# Reshaping a minibinder against ApaG

The target is the bacterial Co2+/Mg2+ efflux protein ApaG.

Target sequence: MVSYVETTNEIEVTVRPVYLDGQSDLMNRRFVFGYFVRIDNNGFEEVQLLRRHWHIRDGNGQTREVEGEGVIGIQPLIGVGEFHEYNSFCVLGSFEGSMHGTYLMERTSGERFKVNIPRFFLTAAAN

Starting binder: MKKIEDLTLEELKEKYGGENEVKFPNGEIEPDQVSLITTKLPFEEQVKVLDTLYRLLQEEAKQ

The two are predicted to dock like this:
């Protein structure tokens, strides 16, 4: 069990990837991964997650980016000492790769800043 | 009691959907597009819910 953690401006992002072997199709080079995210606000002000920006590296040499509003269709408010959790999927065309990115956050003052999502590795292996 | 893997998509949404709607994709699922609320389950069961969700969404996308 592997977790990846990075803190930016007292916002802690933890990611735990998992391989979904039952949903993968090796004949068609489709490798399905899940990942579980937890975002802890250890700072002194409430923040709102406005946007996410993912960079996806596939072991076959391909890269792609996903950028958009919110996560899972919402822009969660994360209060002081509180957290937000969600999970999702990433599909690769090879047995390994990685993801990393940023969240765009906003303080109650309207100040915006980026929070790093730690690079985590996706490997088609037993969890 | 039904096992997680035996739930229909509607049953899965009812049990684990919470306030977030599960969006039904056409084709490949993009990062941060689809999720269920499983935080109170042991991790192994959270993975099983995620696995089951993916399968059901793929099955529904096929005619």
């Amino acid at each position: 069990m592997v977790s990846y953690v990075e803190t930016t401006n007292e916002i802690e992002v933890t990611v735990r990837p998992v391989y979904l072997d039952g949903q993968s199709d090796l004949m068609n080079r489709r490798f399905v991964f899940g990942y579980f995210v937890r975002i802890d606000n250890n700072g002194f002000e409430e923040v709102q997650l406005l946007r996410r920006h993912w960079h996806i590296r596939d072991g076959n040499g391909q890269t792609r980016e996903v950028e958009g509003e919110g996560v899972i269709g919402i822009q969660p408010l994360i209060g002081v000492g509180e957290f937000h959790e969600y999970n999702s999927f990433c599909v690769l065309g090879s047995f390994e790769g990685s993801m990393h990115g940023t969240y765009l956050m906003e303080r109650t003052s309207g100040e915006r800043f980026k929070v790093n999502i730690p690079r985590f590795f996706l490997t088609a292996a037993a969890n | 009691m039904k096992k997680i893997e035996d739930l229909t998509l509607e049953e899965l949404k009812e049990k684990y959907g919470g306030e977030n709607e599960v969006k039904f994709p056409n084709g490949e699922i993009e990062p941060d597009q689809v999720s269920l609320i499983t935080t109170k389950l042991p991790f192994e069961e959270q993975v099983k819910v995620l696995d089951t969700l993916y399968r059901l969404l793929q099955e529904e996308a096929k005619q």

Every structure and effect described here is a computer prediction, not a measurement.

## The second strand and the loop beyond it

The first trial makes the swap P42S, at a binder loop position with no lasting hold on the target. Predicted binding is essentially unchanged. The serine finds no partner either, which may be why it matters so little, and the starting design stays in place.

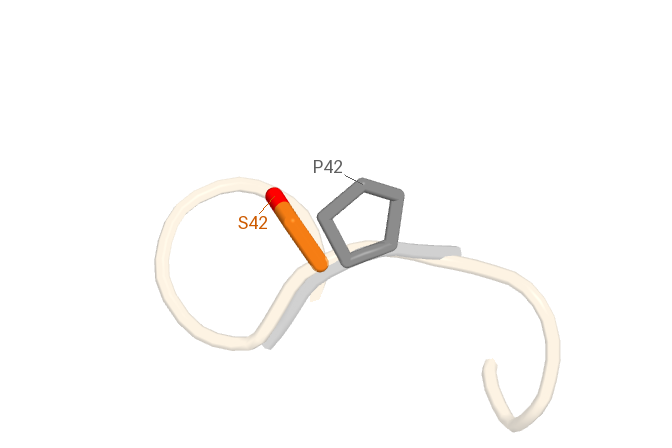
P42S has no target residue near enough to draw; close-ups show the old side chain in gray, the new one in orange and target residues in blue. The close-ups each come from a single predicted structure, whose polar contacts are dashed; the text goes by what most predictions agree on, which may be fewer bonds.

Next comes L36I, in the binder's second strand, where the leucine's backbone hydrogen-bonds to target N87. Predicted binding improves greatly, making this the best design so far. The backbone bond remains, while binder P31 gains contact with target C90 and loses its bond to target R52. Isoleucine branches close to the backbone and favors strands, so it may steady this segment, though the contacts alone do not explain the gain.

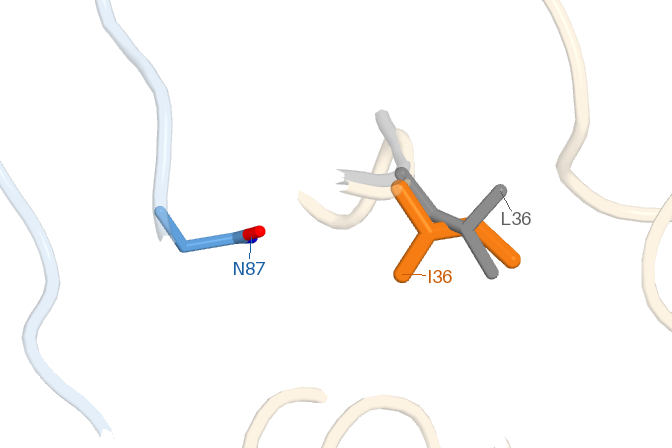
L36I beside target N87.

## The first strand and its surroundings

Three swaps arrive together: N20Y, T39P and D51S. Binder N20 grazes target I74, T39 rests on target E85, and D51 both leans on and hydrogen-bonds to target Q23. Predicted binding is improved, and all three carry forward. The smaller S51 keeps the hydrogen bond, P39 only brushes E85, and Y20 has no consistent partner. Binder I37 now lies against target E85 and Y86, perhaps because the proline reshapes its loop, but no single swap can claim the credit.

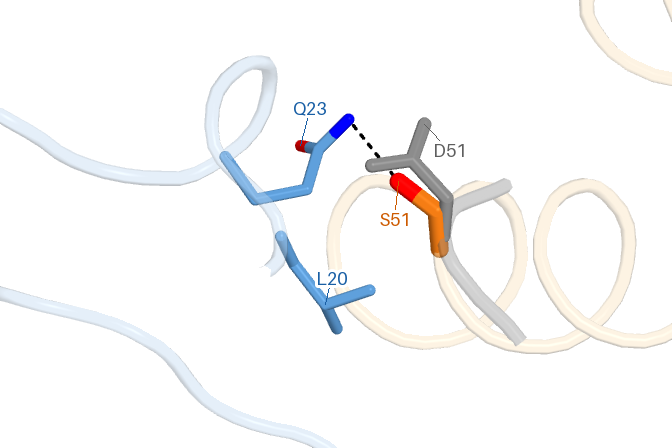
D51S with target L20 and Q23.

The next trial pairs E19Y with another try of P42S. Binder E19 lies against target I72, while P42 has no regular contact. The pair improves predicted binding and joins the best design so far. Neither new side chain holds the target, but binder Y20 settles onto target I72 and I74, and binder P31 regains its bond to target R52. The benefit may be indirect, with an aromatic ring now covering a hydrophobic patch. P42S was neutral earlier, which points toward E19Y, although that test used a different background.

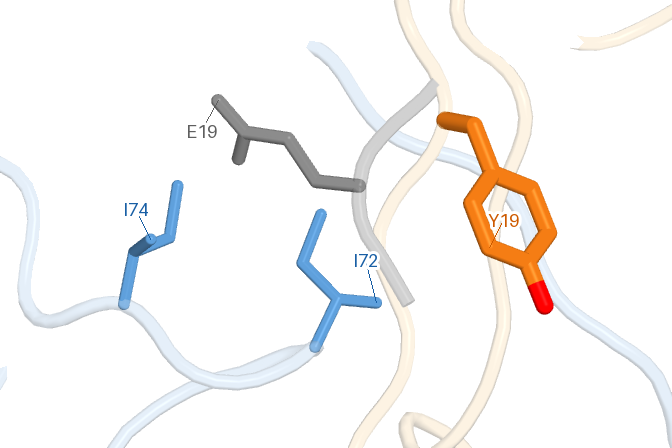
E19Y near target I72 and I74.

Y20I and V34F change both binder strands. Y20 covers target I72 and I74, while V34 touches target F89 and bonds through its backbone to target S88. Predicted binding is sharply reduced, so neither is kept. F34 preserves the valine's contacts, but I20 loses the patch. The shorter side chain may fail to reach it, though the added bulk at position 34 could also hurt.

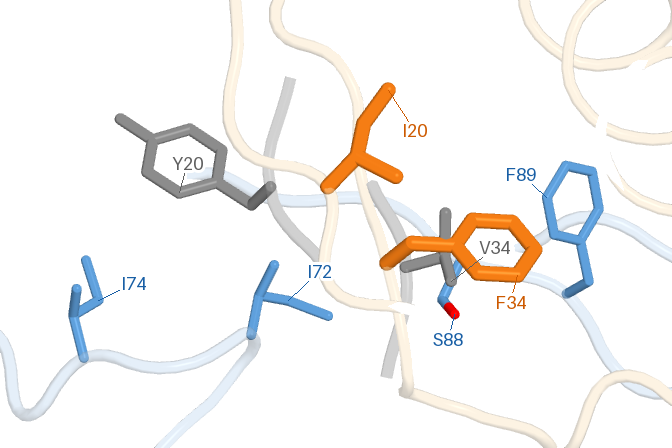
V34F and Y20I with target I72, I74, S88 and F89.

Y20F removes only the hydroxyl from the ring that sits on target I72 and I74. The result is a large reduction in predicted binding, and the tyrosine stays. F20 has no stable contact, binder Y19 meets target I72 and G73 instead, and binder P31 loses target Y35, R52 and W54. Hydrophobicity alone seems insufficient here. The hydroxyl may help orient the ring, although it shows no hydrogen bond to the target.

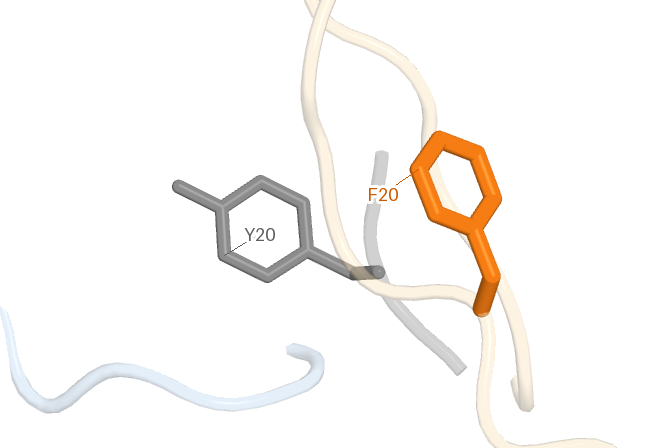
Y20F, with the old binder laid onto the new pose and no target residue near enough to draw.

## Around target Y86 and N87

I37M comes with R55E. Binder I37 sits against target Y86, and R55, in the second helix, just reaches target Q23. Predicted binding is much reduced, and both swaps are dropped. M37 touches target E85 as well as Y86, and E55 still skims Q23, but binder D32 loses target V71 and binder F43 loses target V18. A more flexible side chain or the reversed charge could be unsettling the fit.

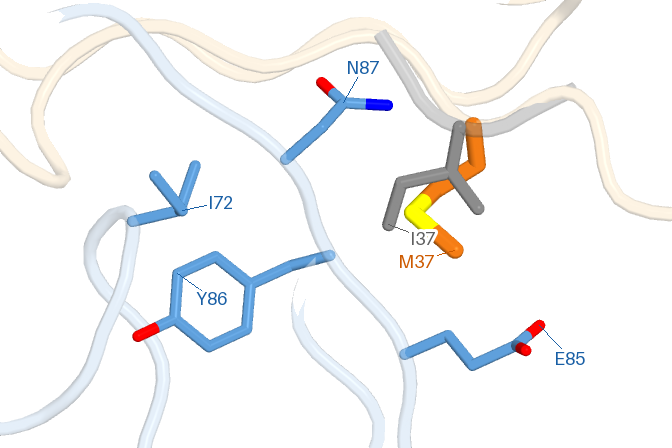
I37M among target I72, E85, Y86 and N87.

Another trial combines N26G, at a loop position without a steady partner, with I37N, which replaces the isoleucine on target Y86. This strongly reduces predicted binding, leaving the best design so far as it is. Neither new residue engages the target, and binder I29 comes off target F89. A polar asparagine probably suits the aromatic surface poorly, though glycine could also loosen its own loop.

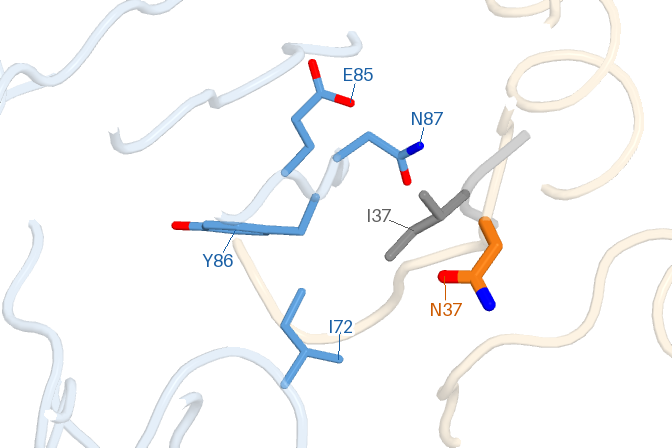
I37N with target I72, E85, Y86 and N87.

I37N appears again, now with V47H. Binder I37 touches target Y86, and V47, in the second helix, nestles against target V18 and F36. Predicted binding drops steeply, and the pair is set aside. N37 again loses its partner. H47 keeps V18 but trades F36 for target L20 and a hydrogen bond to the backbone of target Y19. The new interactions apparently do not repay the lost hydrophobic ones, but the two swaps cannot be judged separately.

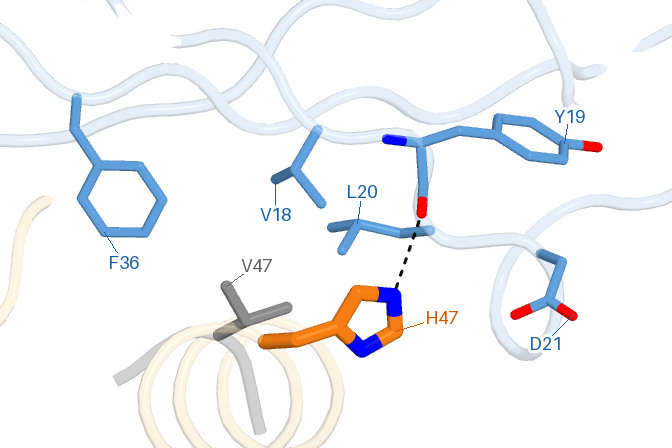
V47H with target V18, Y19, L20, D21 and F36.

Y20N and I36L restore two starting residues, replacing the ring on target I72 and I74 and the isoleucine whose backbone bonds to target N87. Predicted binding is greatly reduced, so both reversions are discarded. N20 reaches only I72, and although L36 keeps the backbone bond, neighboring binder I37 loses target Y86. This agrees with the earlier signs that tyrosine and isoleucine suit these positions.

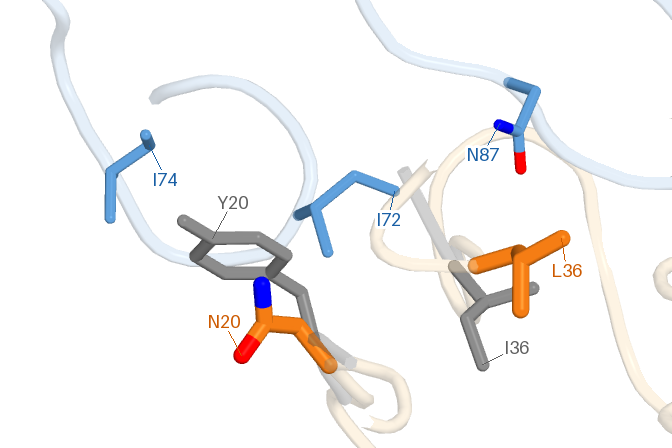
Y20N and I36L with target I72, I74 and N87.

## The central loop, second strand and second helix

Q33E, V34I and S35P rewrite a continuous stretch. Binder Q33 lightly touches target R52 and S88, and V34 contacts target S88 and F89. Binder S35 rests on target I72 and hydrogen-bonds to both the backbone and side chain of target N87. Predicted binding falls heavily, and nothing is retained. The binder cannot be placed reliably, so its new contacts are unknown. Proline is a plausible culprit, since it lacks both serine's hydroxyl and the backbone NH used in strand pairing.

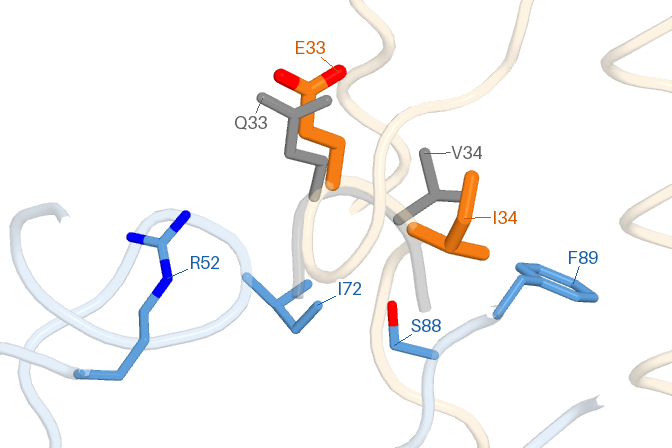
V34I and Q33E with target R52, I72, S88 and F89.

P31I is then tried with L50F. Binder P31 nests among target Y35, W54, I56, V66, C90 and M99, with its backbone bonded to target R52. Binder L50 lies across target F36, N87 and F89. A large reduction in predicted binding rules out the pair. The modelled placement is too uncertain to interpret, though either larger side chain might crowd a close-fitting site.

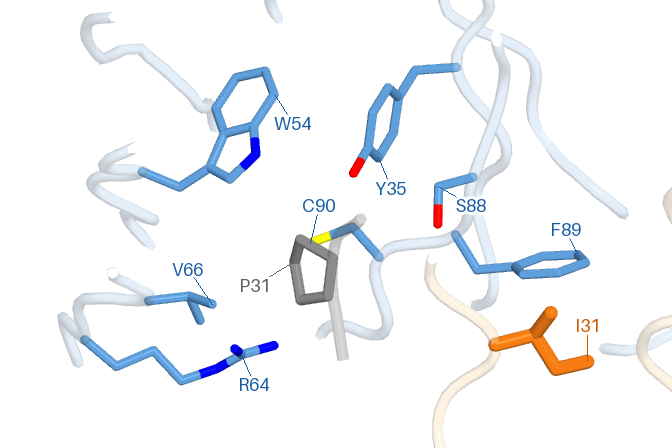
P31I, with the variant laid onto the earlier design's pose, near target Y35, W54, V66 and C90.

Q46H changes a helix residue that leans on target F36. Predicted binding is far lower, and the glutamine remains. Histidine still touches F36, so the local contacts do not explain the result. Farther away, binder Y20, I29 and P31 lose target I74, F89 and Y35 respectively, suggesting a shift in how the whole binder sits.

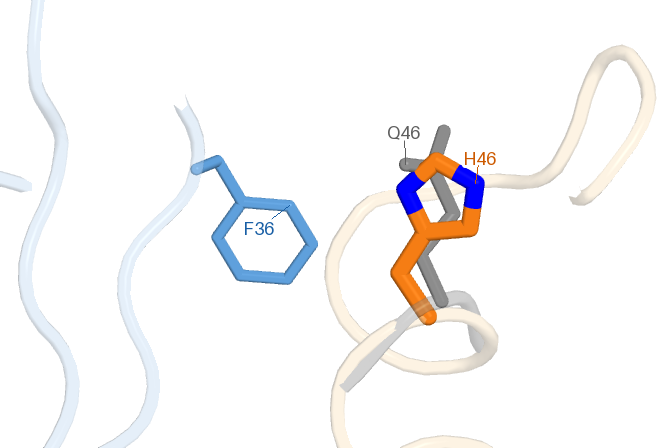
Q46H beside target F36.

Now P31I is tested alone, replacing the proline in the largely hydrophobic pocket around target W54 and M99. It reduces predicted binding severely and is not adopted. I31 leaves the pocket and merely brushes target S88 and F89. Proline's compact ring probably both fits the space and fixes the loop's shape. This swap could account for the loss seen alongside L50F, whose own effect remains unknown.

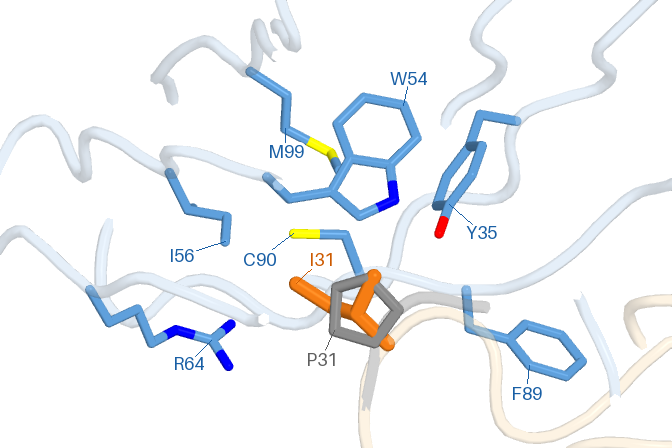
P31I with target Y35, W54, I56, F89, C90 and M99.

S35H replaces the serine that touches target I72 and hydrogen-bonds to target N87. Predicted binding is reduced by a wide margin, so the serine stays. Histidine reaches target R52, V71, I72 and Y86 and bonds to the I72 backbone, but gives up the bonds to N87. Touching more residues is no guarantee of a better fit: the ring may displace a strand that serine holds in position.

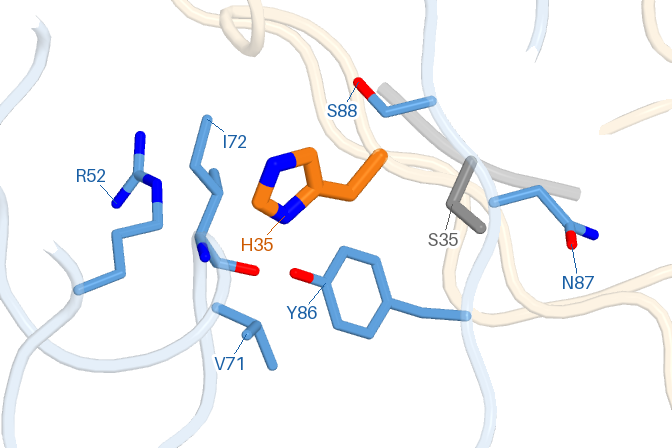
S35H among target R52, V71, I72, Y86, N87 and S88.

Y20W and F43Y enlarge two aromatic residues. Binder Y20 covers target I72 and I74, and F43 lies against target R16, V18 and F36. Together they greatly reduce predicted binding, and neither carries forward. W20 only grazes I72, while Y43 keeps V18 but exchanges R16 and F36 for target M1. Both rings seem less suited to their original sites, and either could drive the loss.

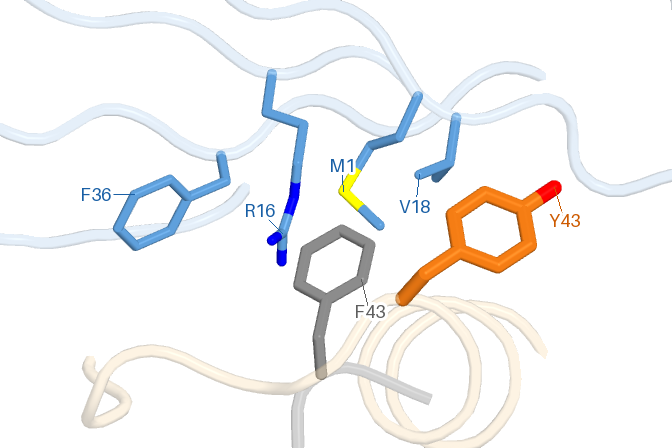
F43Y with target M1, R16, V18 and F36.

S35W puts tryptophan where serine meets target I72 and bonds to target N87. Predicted binding is much weaker, and the swap is rejected. W35 makes only glancing contact with target Y86 and N87, and binder Y20 loses its hydrophobic patch. As with histidine, the likely problem is bulk in place of well-positioned hydrogen bonds.

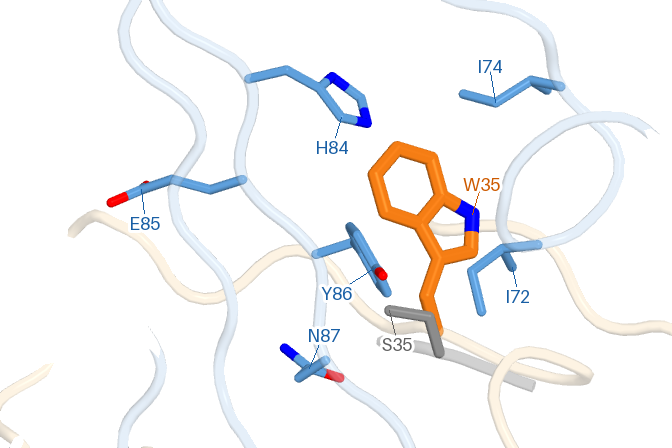
S35W with target I72, I74, Y86 and N87.

P31F and S35L replace the proline in the target's W54 pocket and the serine bonded to target N87. Predicted binding is again sharply reduced, and the best design so far stands. F31 contacts part of the pocket but misses target Y35 and W54, while L35 forms no hydrogen bonds to the target. Binder D32 also loses its bonds to target Y35. Extra hydrophobic bulk seems to disturb the polar network, though each swap's share is unclear.

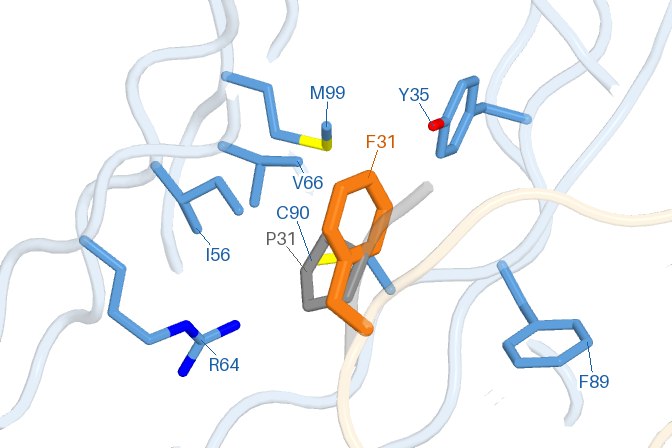
P31F, with the old binder laid onto the new pose, near target Y35, I56, V66, F89, C90 and M99.

## The whole interface

The best design overall comes from the fourth trial and carries E19Y, N20Y, L36I, T39P, P42S and D51S. Its predicted binding is greatly improved over the start, and its interface is modelled with confidence.

Final binder: MKKIEDLTLEELKEKYGGYYEVKFPNGEIEPDQVSIITPKLSFEEQVKVLSTLYRLLQEEAKQ

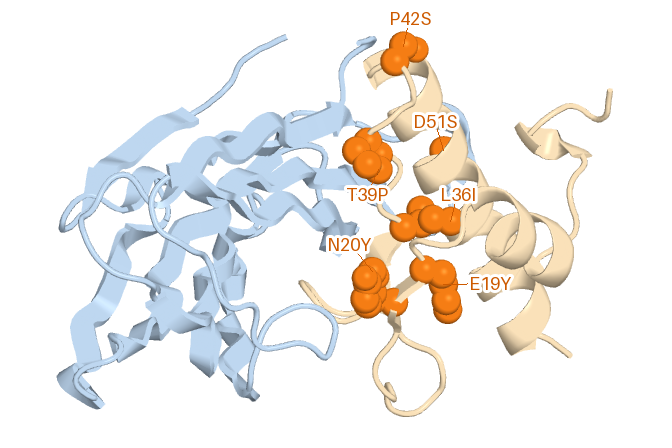
The final complex, with the target in pale blue, the binder in pale orange and side chains that differ from the start as orange spheres.

The predictions favor a compact central loop, with proline at binder position 31 filling the pocket around target W54. Beside it, binder D32 hydrogen-bonds to target Y35, W54 and Y86. It looks central, although no trial changes it.

Along the second strand, they favor backbone bonds to target S88 and N87, a small hydrogen-bonding serine at binder position 35, and isoleucine over leucine at 36. Tyrosine is preferred at binder position 20, over target I72 and I74. Isoleucine at 37 appears to suit target Y86, though that evidence comes only from combined swaps.

On the second helix, the favored design lays hydrophobic F43, V47, L50 and Y54 across the target surface formed by V18, F36 and F89. It keeps glutamine at 46 and offers target Q23 a hydrogen-bonding partner at 51.

The clearest things to avoid, by these predictions, are bulky residues at binder position 35, replacing P31 with a larger hydrophobic residue, and the seemingly mild swaps Y20F and Q46H. This target appears to reward precise shape and well-placed hydrogen bonds more than added bulk.